# Side-chain changes in a minibinder against a pyrophosphokinase

The target is 2-amino-4-hydroxy-6-hydroxymethyldihydropteridine pyrophosphokinase from Alphaproteobacteria: MFIGAGANLPHPSYASPRETLQAALLELDRRGIRVLRYSRWYRTAPVPASDQPWYVNVVAEVATSLSADDLLATLHEIEDLFGRVRSVPNAPRLIDLDLLDYRGEIAAPGAGRAILPHSRMSERAFVLRPLADLAPTWRHPVSGTPIHDLLKALPADQVAQPFQPAGLPFGRGQV

Our starting design is a 79-residue minibinder: MKTLLEFLLDHEDRVVASFSRPSDRRFVRRAFERIAKSNGSFPEIIDVVFDFGEAQGRELVASALMRRVDRVRKKWKAQ

Folding the sequences together gives this model.
Amino acid sequence: MFIGAGANLPHPSYASPRETLQAALLELDRRGIRVLRYSRWYRTAPVPASDQPWYVNVVAEVATSLSADDLLATLHEIEDLFGRVRSVPNAPRLIDLDLLDYRGEIAAPGAGRAILPHSRMSERAFVLRPLADLAPTWRHPVSGTPIHDLLKALPADQVAQPFQPAGLPFGRGQV
Amino acid sequence: MKTLLEFLLDHEDRVVASFSRPSDRRFVRRAFERIAKSNGSFPEIIDVVFDFGEAQGRELVASALMRRVDRVRKKWKAQ
């Protein structure tokens, strides 16, 4: 199973969006969603293009006994735990956690149901580039399209640049 | 025909002027000094800006600078 994680806003408890996401990966483990490996970290331009700050993105490979729907519900609970900008009603979340793929399963929309694979992931450099770090042989479950072909089809204006976190060695299980 | 680096450096004053806070403008000038010493590739320019921003505790200003740099790069590609 693969989970996408992203942040572009400061969290009051962490020095950077990257450190906020690292804490979110630890929270997955605490909730029985074991992080097996994770991709390189990426600096990404907002998609669609906007005046929002650039994101930090990562993809994690996880193992869990949770169903896809329960996994999605748990991701939403972790997003809520990390909160929103406190001073603004209906403010954006400080982190985004997306269920990208659940064992290659295909699931249609429904109330509270996971949509599998994640909608529009095949069009997003900030998903596909880190996913390819972990799963270079991955194929889209609906189309059968190999990930390297999906990468070739990405719009050239979607920037996703891998980086090494300052003061940290390569993370455990990184490629 | 100008390289991306030459074109970007030609835009430095305009980019700096787009920041309203004097401390942000000083940060941006220092970031351009590092950009000028880069190999001029867009991947290295991204690394230079965000590495400097992280070292200075100025990640949001670095992100704002990157938005302007990317806009200049798109103009450079369109010529």

The site consists largely of target loops, carrying P10, D51 through W54, and V159, alongside strand residues R43 and Q161 and helical R18. The binder faces it with helices 3 and 4. All structures and outcomes here come from computation, not experiment. We compare each design with the reference, the best one so far.

## 1. M66->Q

Following M66->Q, how does the binder compare with the starting reference? It is predicted to bind worse. On helix 4, M66 rests against target W54, while the glutamine design has no reliable pose. A polar amide probably covers the tryptophan ring less well than methionine does.

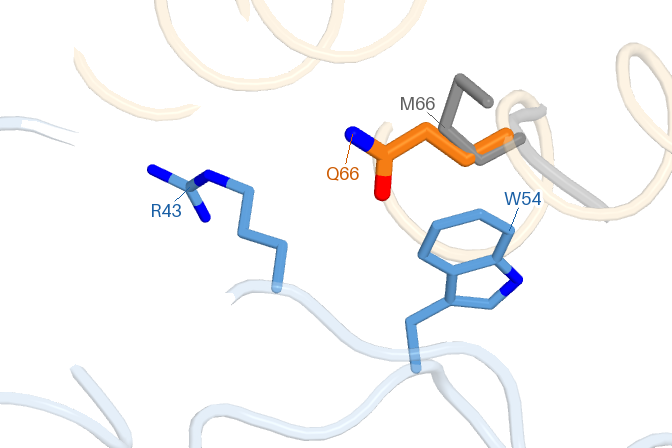
M66->Q overlaid on the earlier pose, with the old side chain gray, the new one orange, and target R43 and W54 blue. These views use one predicted model apiece and draw its polar contacts as dashes; only those that persist from model to model count as bonds in the text.

## 2. F42->I

Is F42->I worth synthesizing if we want tighter binding? No, it is expected to bind worse. F42, on helix 3, touches target V159, and with isoleucine the binder's placement becomes uncertain. Both are hydrophobic, so the ring's reach or shape may matter.

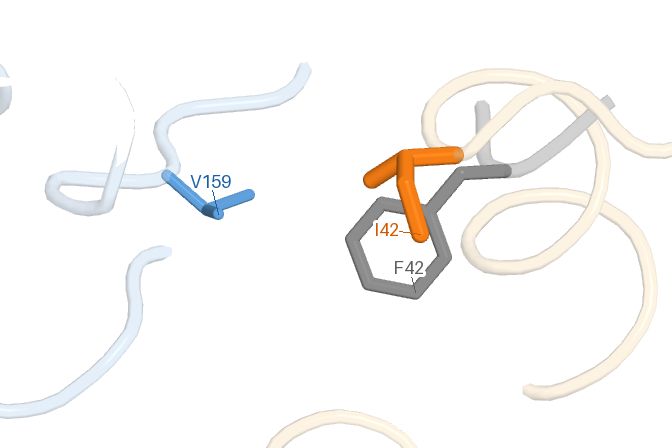
F42->I beside target V159.

## 3. F50->L/D51->S/E54->L

If we introduce F50->L/D51->S/E54->L into helix 3, should the binder improve? No, expect a decline. F50 lies against target R43 and W54, E54 forms salt bridges with target R18 and R43, and the binder's D51 has no steady partner. No dependable pose emerges. Losing the ring or the charge pairing could hurt, but we cannot separate them.

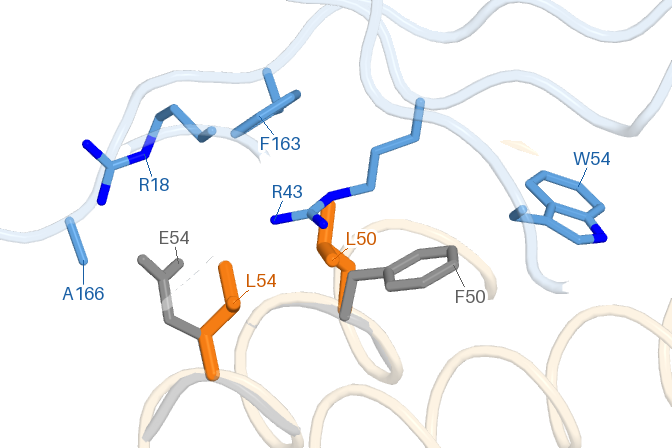
E54->L and F50->L overlaid on the earlier pose, near target R18, R43 and W54.

## 4. R67->N

Is R67->N expected to increase affinity? Yes, a large increase is predicted. On helix 4, arginine leans on target D51 and hydrogen-bonds to its backbone. Asparagine instead hydrogen-bonds to target W54 and the backbone of Q52, suggesting that a short amide fits this loop more closely. This design becomes the reference.

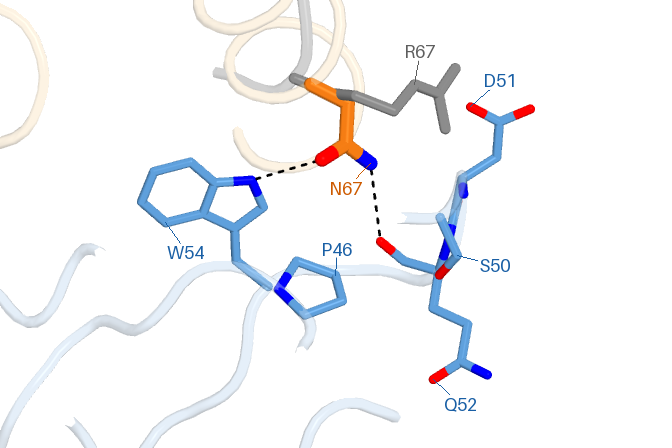
R67->N with target D51, Q52 and W54.

## 5. F50->A/E59->D/R73->L

Would you call the binder stronger or weaker after F50->A/E59->D/R73->L? Much weaker, by prediction. Alanine removes the ring that meets target R43 and W54. On helix 4, E59 only grazes target A15 through P17 and R43, and R73 only brushes target V159. The ring is the natural suspect, though its loss is not isolated and the new pose is unresolved.

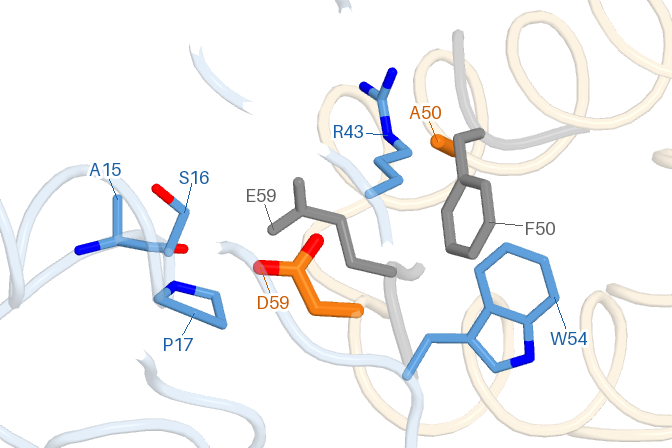
E59->D and F50->A near target A15, S16, P17, R43 and W54.

## 6. N67->D

Relative to the reference, should N67->D raise or lower binding? We expect it to lower binding sharply. Aspartate resembles asparagine in shape but cannot donate a hydrogen bond, which may cost the link to the target's Q52 backbone. Its charge might also repel target D51. Without a trustworthy pose, both remain inferences.

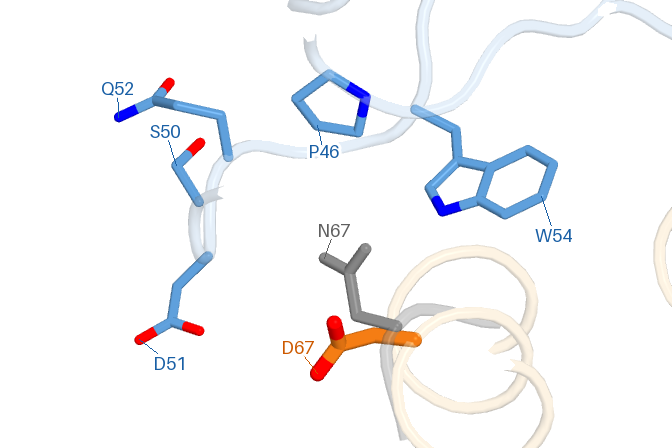
N67->D with target D51, Q52 and W54.

## 7. F50->V

How does the binder compare with the reference after F50->V? Its computed binding is far worse. The design finds no clear placement, plausibly because valine is too short to replace a ring spanning target R43 and W54.

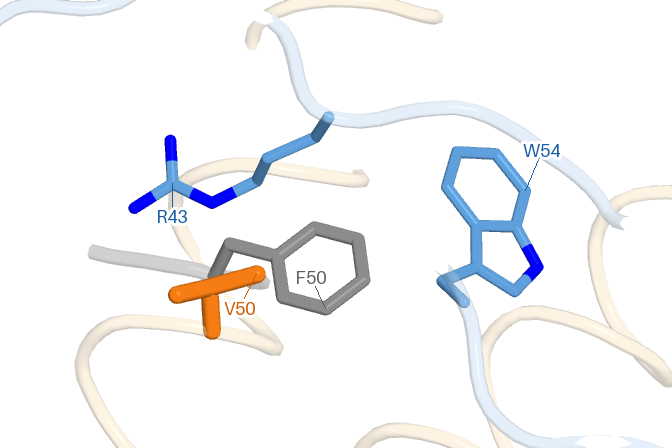
F50->V beside target R43 and W54.

## 8. F50->I

Is F50->I worth making for tighter binding? No, it is predicted to bind far worse. Isoleucine adds a carbon to valine, yet the pose is again uncertain. Target R43 and W54 may prefer a flat aromatic face to a branched chain.

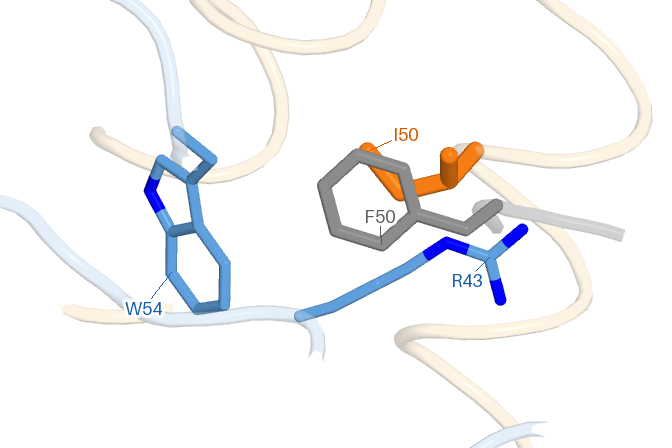
F50->I beside target R43 and W54.

## 9. S63->V

Should we expect S63->V to improve the binder? No, expect a steep decline. On helix 4, S63 nestles against target P53 and hydrogen-bonds to the W54 backbone. Valine removes the hydroxyl and adds bulk, either of which could explain why no convincing complex emerges.

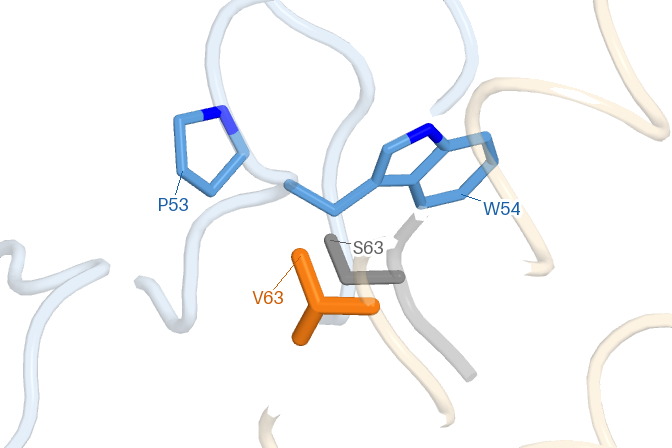
S63->V with target P53 and W54.

## 10. M66->K

Is M66->K likely to increase affinity? No, a large decrease is expected. Lysine brings a charge to where methionine covers target W54, and the binder has no settled pose. Together with the glutamine design, this suggests a need for a nonpolar side chain.

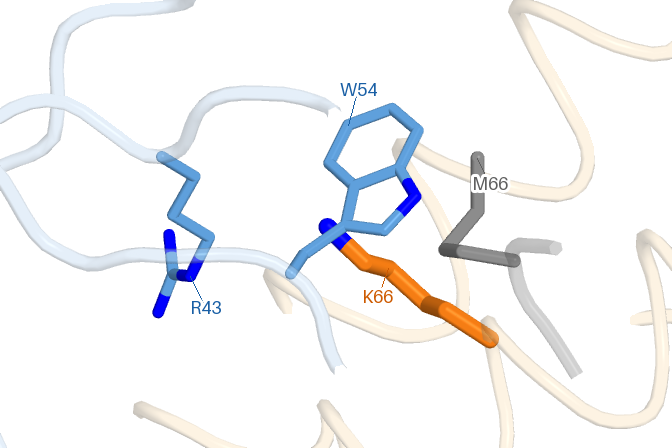
M66->K near target R43 and W54.

## 11. F50->L

Does F50->L alone make a stronger or weaker binder? A much weaker one, as modelled. Leucine still touches target R43 but loses W54. Binder D51 gains a salt bridge to target R43, while binder D47 loses its hydrogen bond to target Q161. The new charge pair apparently cannot cover those losses.

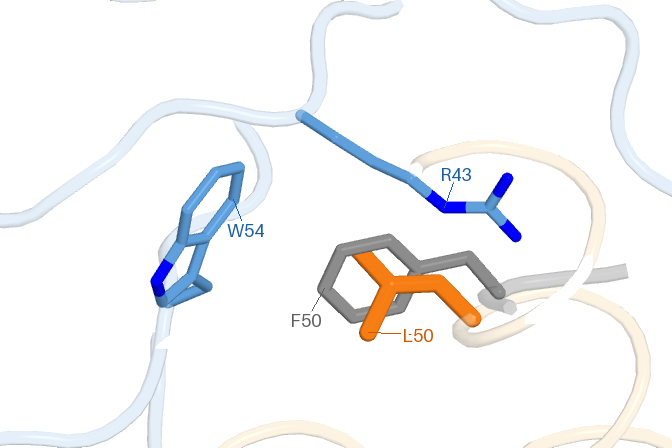
F50->L beside target R43 and W54.

## 12. F50->Y

Would F50->Y raise or lower binding? Raise it, the prediction says. Tyrosine keeps an aromatic ring against target R43. It gives up target W54, but binder F42 now reaches that residue, and the backbone of binder P43 hydrogen-bonds to target Q161. Binder S63 switches to a backbone-to-backbone bond with W54, while N67 loses its W54 bond. The gain may come from this broader resettling, and Y50 joins N67 in the reference.

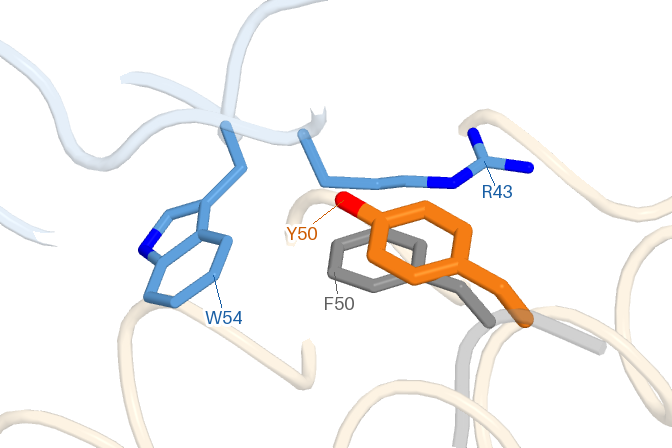
F50->Y beside target R43 and W54.

## 13. D70->M

Following D70->M, how does the binder compare? It is predicted to bind worse than the reference. On helix 4, aspartate touches target W54, and methionine reaches V159 as well. Binder Y50 gains contact with W54, and S63 and N67 recover their earlier hydrogen bonds. However, F42 leaves W54, and binder P43 and D47 lose their bonds to target Q161, which may outweigh the added hydrophobic contact.

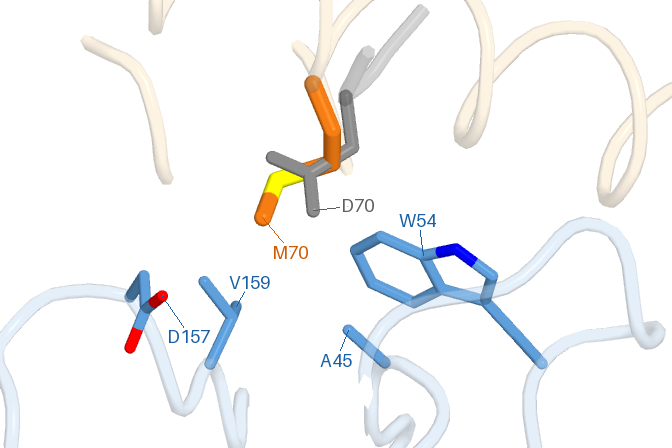
D70->M with target W54 and V159.

## 14. E54->T

Is E54->T worth synthesizing for a tighter grip? No, its predicted binding is far worse. In the reference, binder E54 forms a salt bridge with target R43. Short, neutral threonine cannot replace that pairing, which may be why its design cannot be placed reliably.

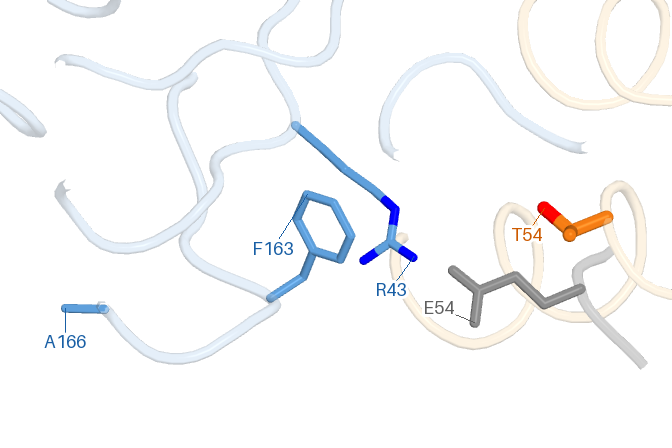
E54->T near target R43, F163 and A166.

## 15. F42->K/D47->E/L60->Q

If we introduce F42->K/D47->E/L60->Q, should binding improve? No, expect a large decline. F42 contacts target W54 and V159, D47 hydrogen-bonds to target Q161, and L60, on helix 4, rests on target P10. Making hydrophobic contacts polar could hurt, as could lengthening the acid, but the pose is unclear and no single change can take the blame.

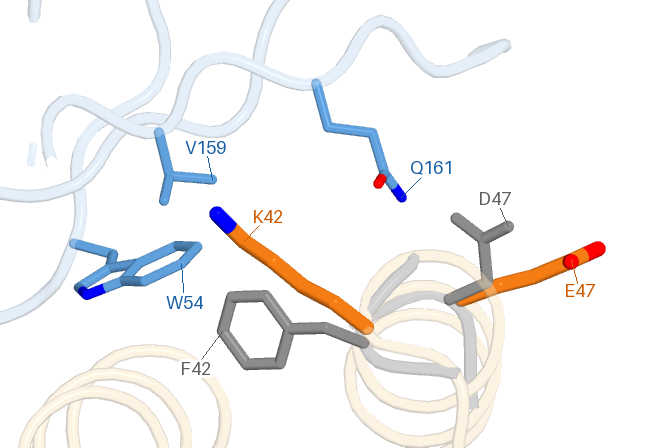
F42->K and D47->E overlaid on the earlier pose, with target W54, V159 and Q161.

## 16. Y50->F/A64->G/D70->M

Is Y50->F/A64->G/D70->M expected to increase affinity? Yes, an increase is predicted. F50 again spans target R43 and W54, and M70 adds target V159 to its W54 contact. On helix 4, A64 only skims target P53, and glycine has no steady partner. S63 and N67 regain their earlier bonds, while F42 leaves W54 and P43 releases target Q161.

D70->M alone ranks worse, so its effect may depend on its neighbors. Here D47 keeps its bond to Q161, though we cannot credit any one change. All three enter the reference.

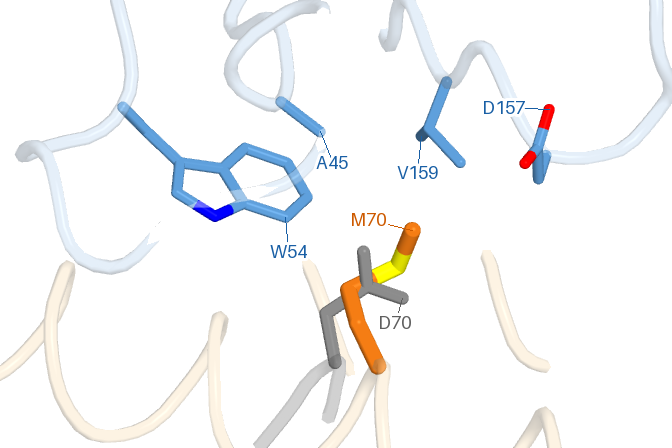
D70->M with target A45, W54, D157 and V159.

## 17. D47->P/F50->W/L60->R

Is the binder stronger or weaker with D47->P/F50->W/L60->R? Far weaker, as computed. Tryptophan retains contact with target R43 and W54, but proline loses the hydrogen bond to Q161, and arginine abandons leucine's contacts with P10 and P53. Binder I46 also leaves target W54, and S63 leaves P53. Proline may distort helix 3, so we cannot judge tryptophan separately.

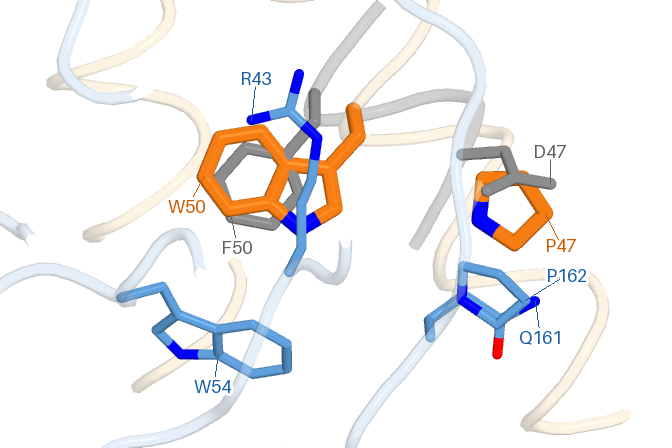
F50->W and D47->P with target R43, W54 and Q161.

## 18. F42->R

Relative to the reference, would F42->R raise or lower binding? It is expected to lower it greatly. Phenylalanine offers target V159 a nonpolar surface, which charged arginine probably replaces poorly. The design has no dependable pose.

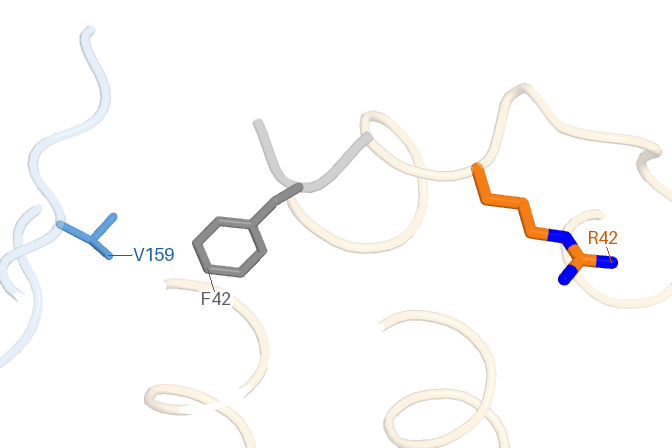
F42->R overlaid on the earlier pose beside target V159.

## What does this target want?

Design 16 is the best overall and is predicted to bind far better than the start. It carries A64->G/R67->N/D70->M: MKTLLEFLLDHEDRVVASFSRPSDRRFVRRAFERIAKSNGSFPEIIDVVFDFGEAQGRELVASGLMNRVMRVRKKWKAQ

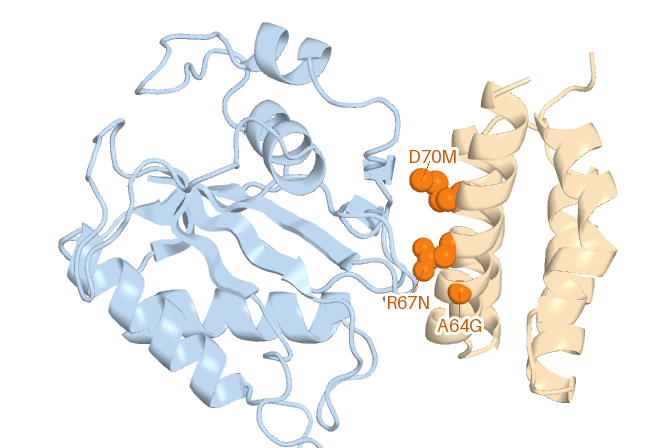
The final complex, with the target pale blue, the binder pale orange, and side chains that differ from the start as orange spheres.

The predictions favor surrounding target W54 with nonpolar side chains, here binder I46, F50, M66 and M70. Position 50 does best with phenylalanine or tyrosine against target R43. Binder F42 and M70 cover target V159, and L60 covers target P10 and P53, although M70 and G64 are supported only in combination with F50.

Around this core, the predictions favor compact hydrogen-bonding residues: binder S63 and N67 for the target's Q52 to W54 loop, and D47 for target Q161. Binder R71 adds a salt bridge to target D51. Keeping E54 also looks prudent given the threonine result, although its salt bridge is not among the final contacts.

What should we avoid? The predictions argue against aliphatic replacements for the rings at binder positions 42 and 50, positive charge at 42, polar or charged residues at 66, valine at 63, and aspartate or arginine at 67.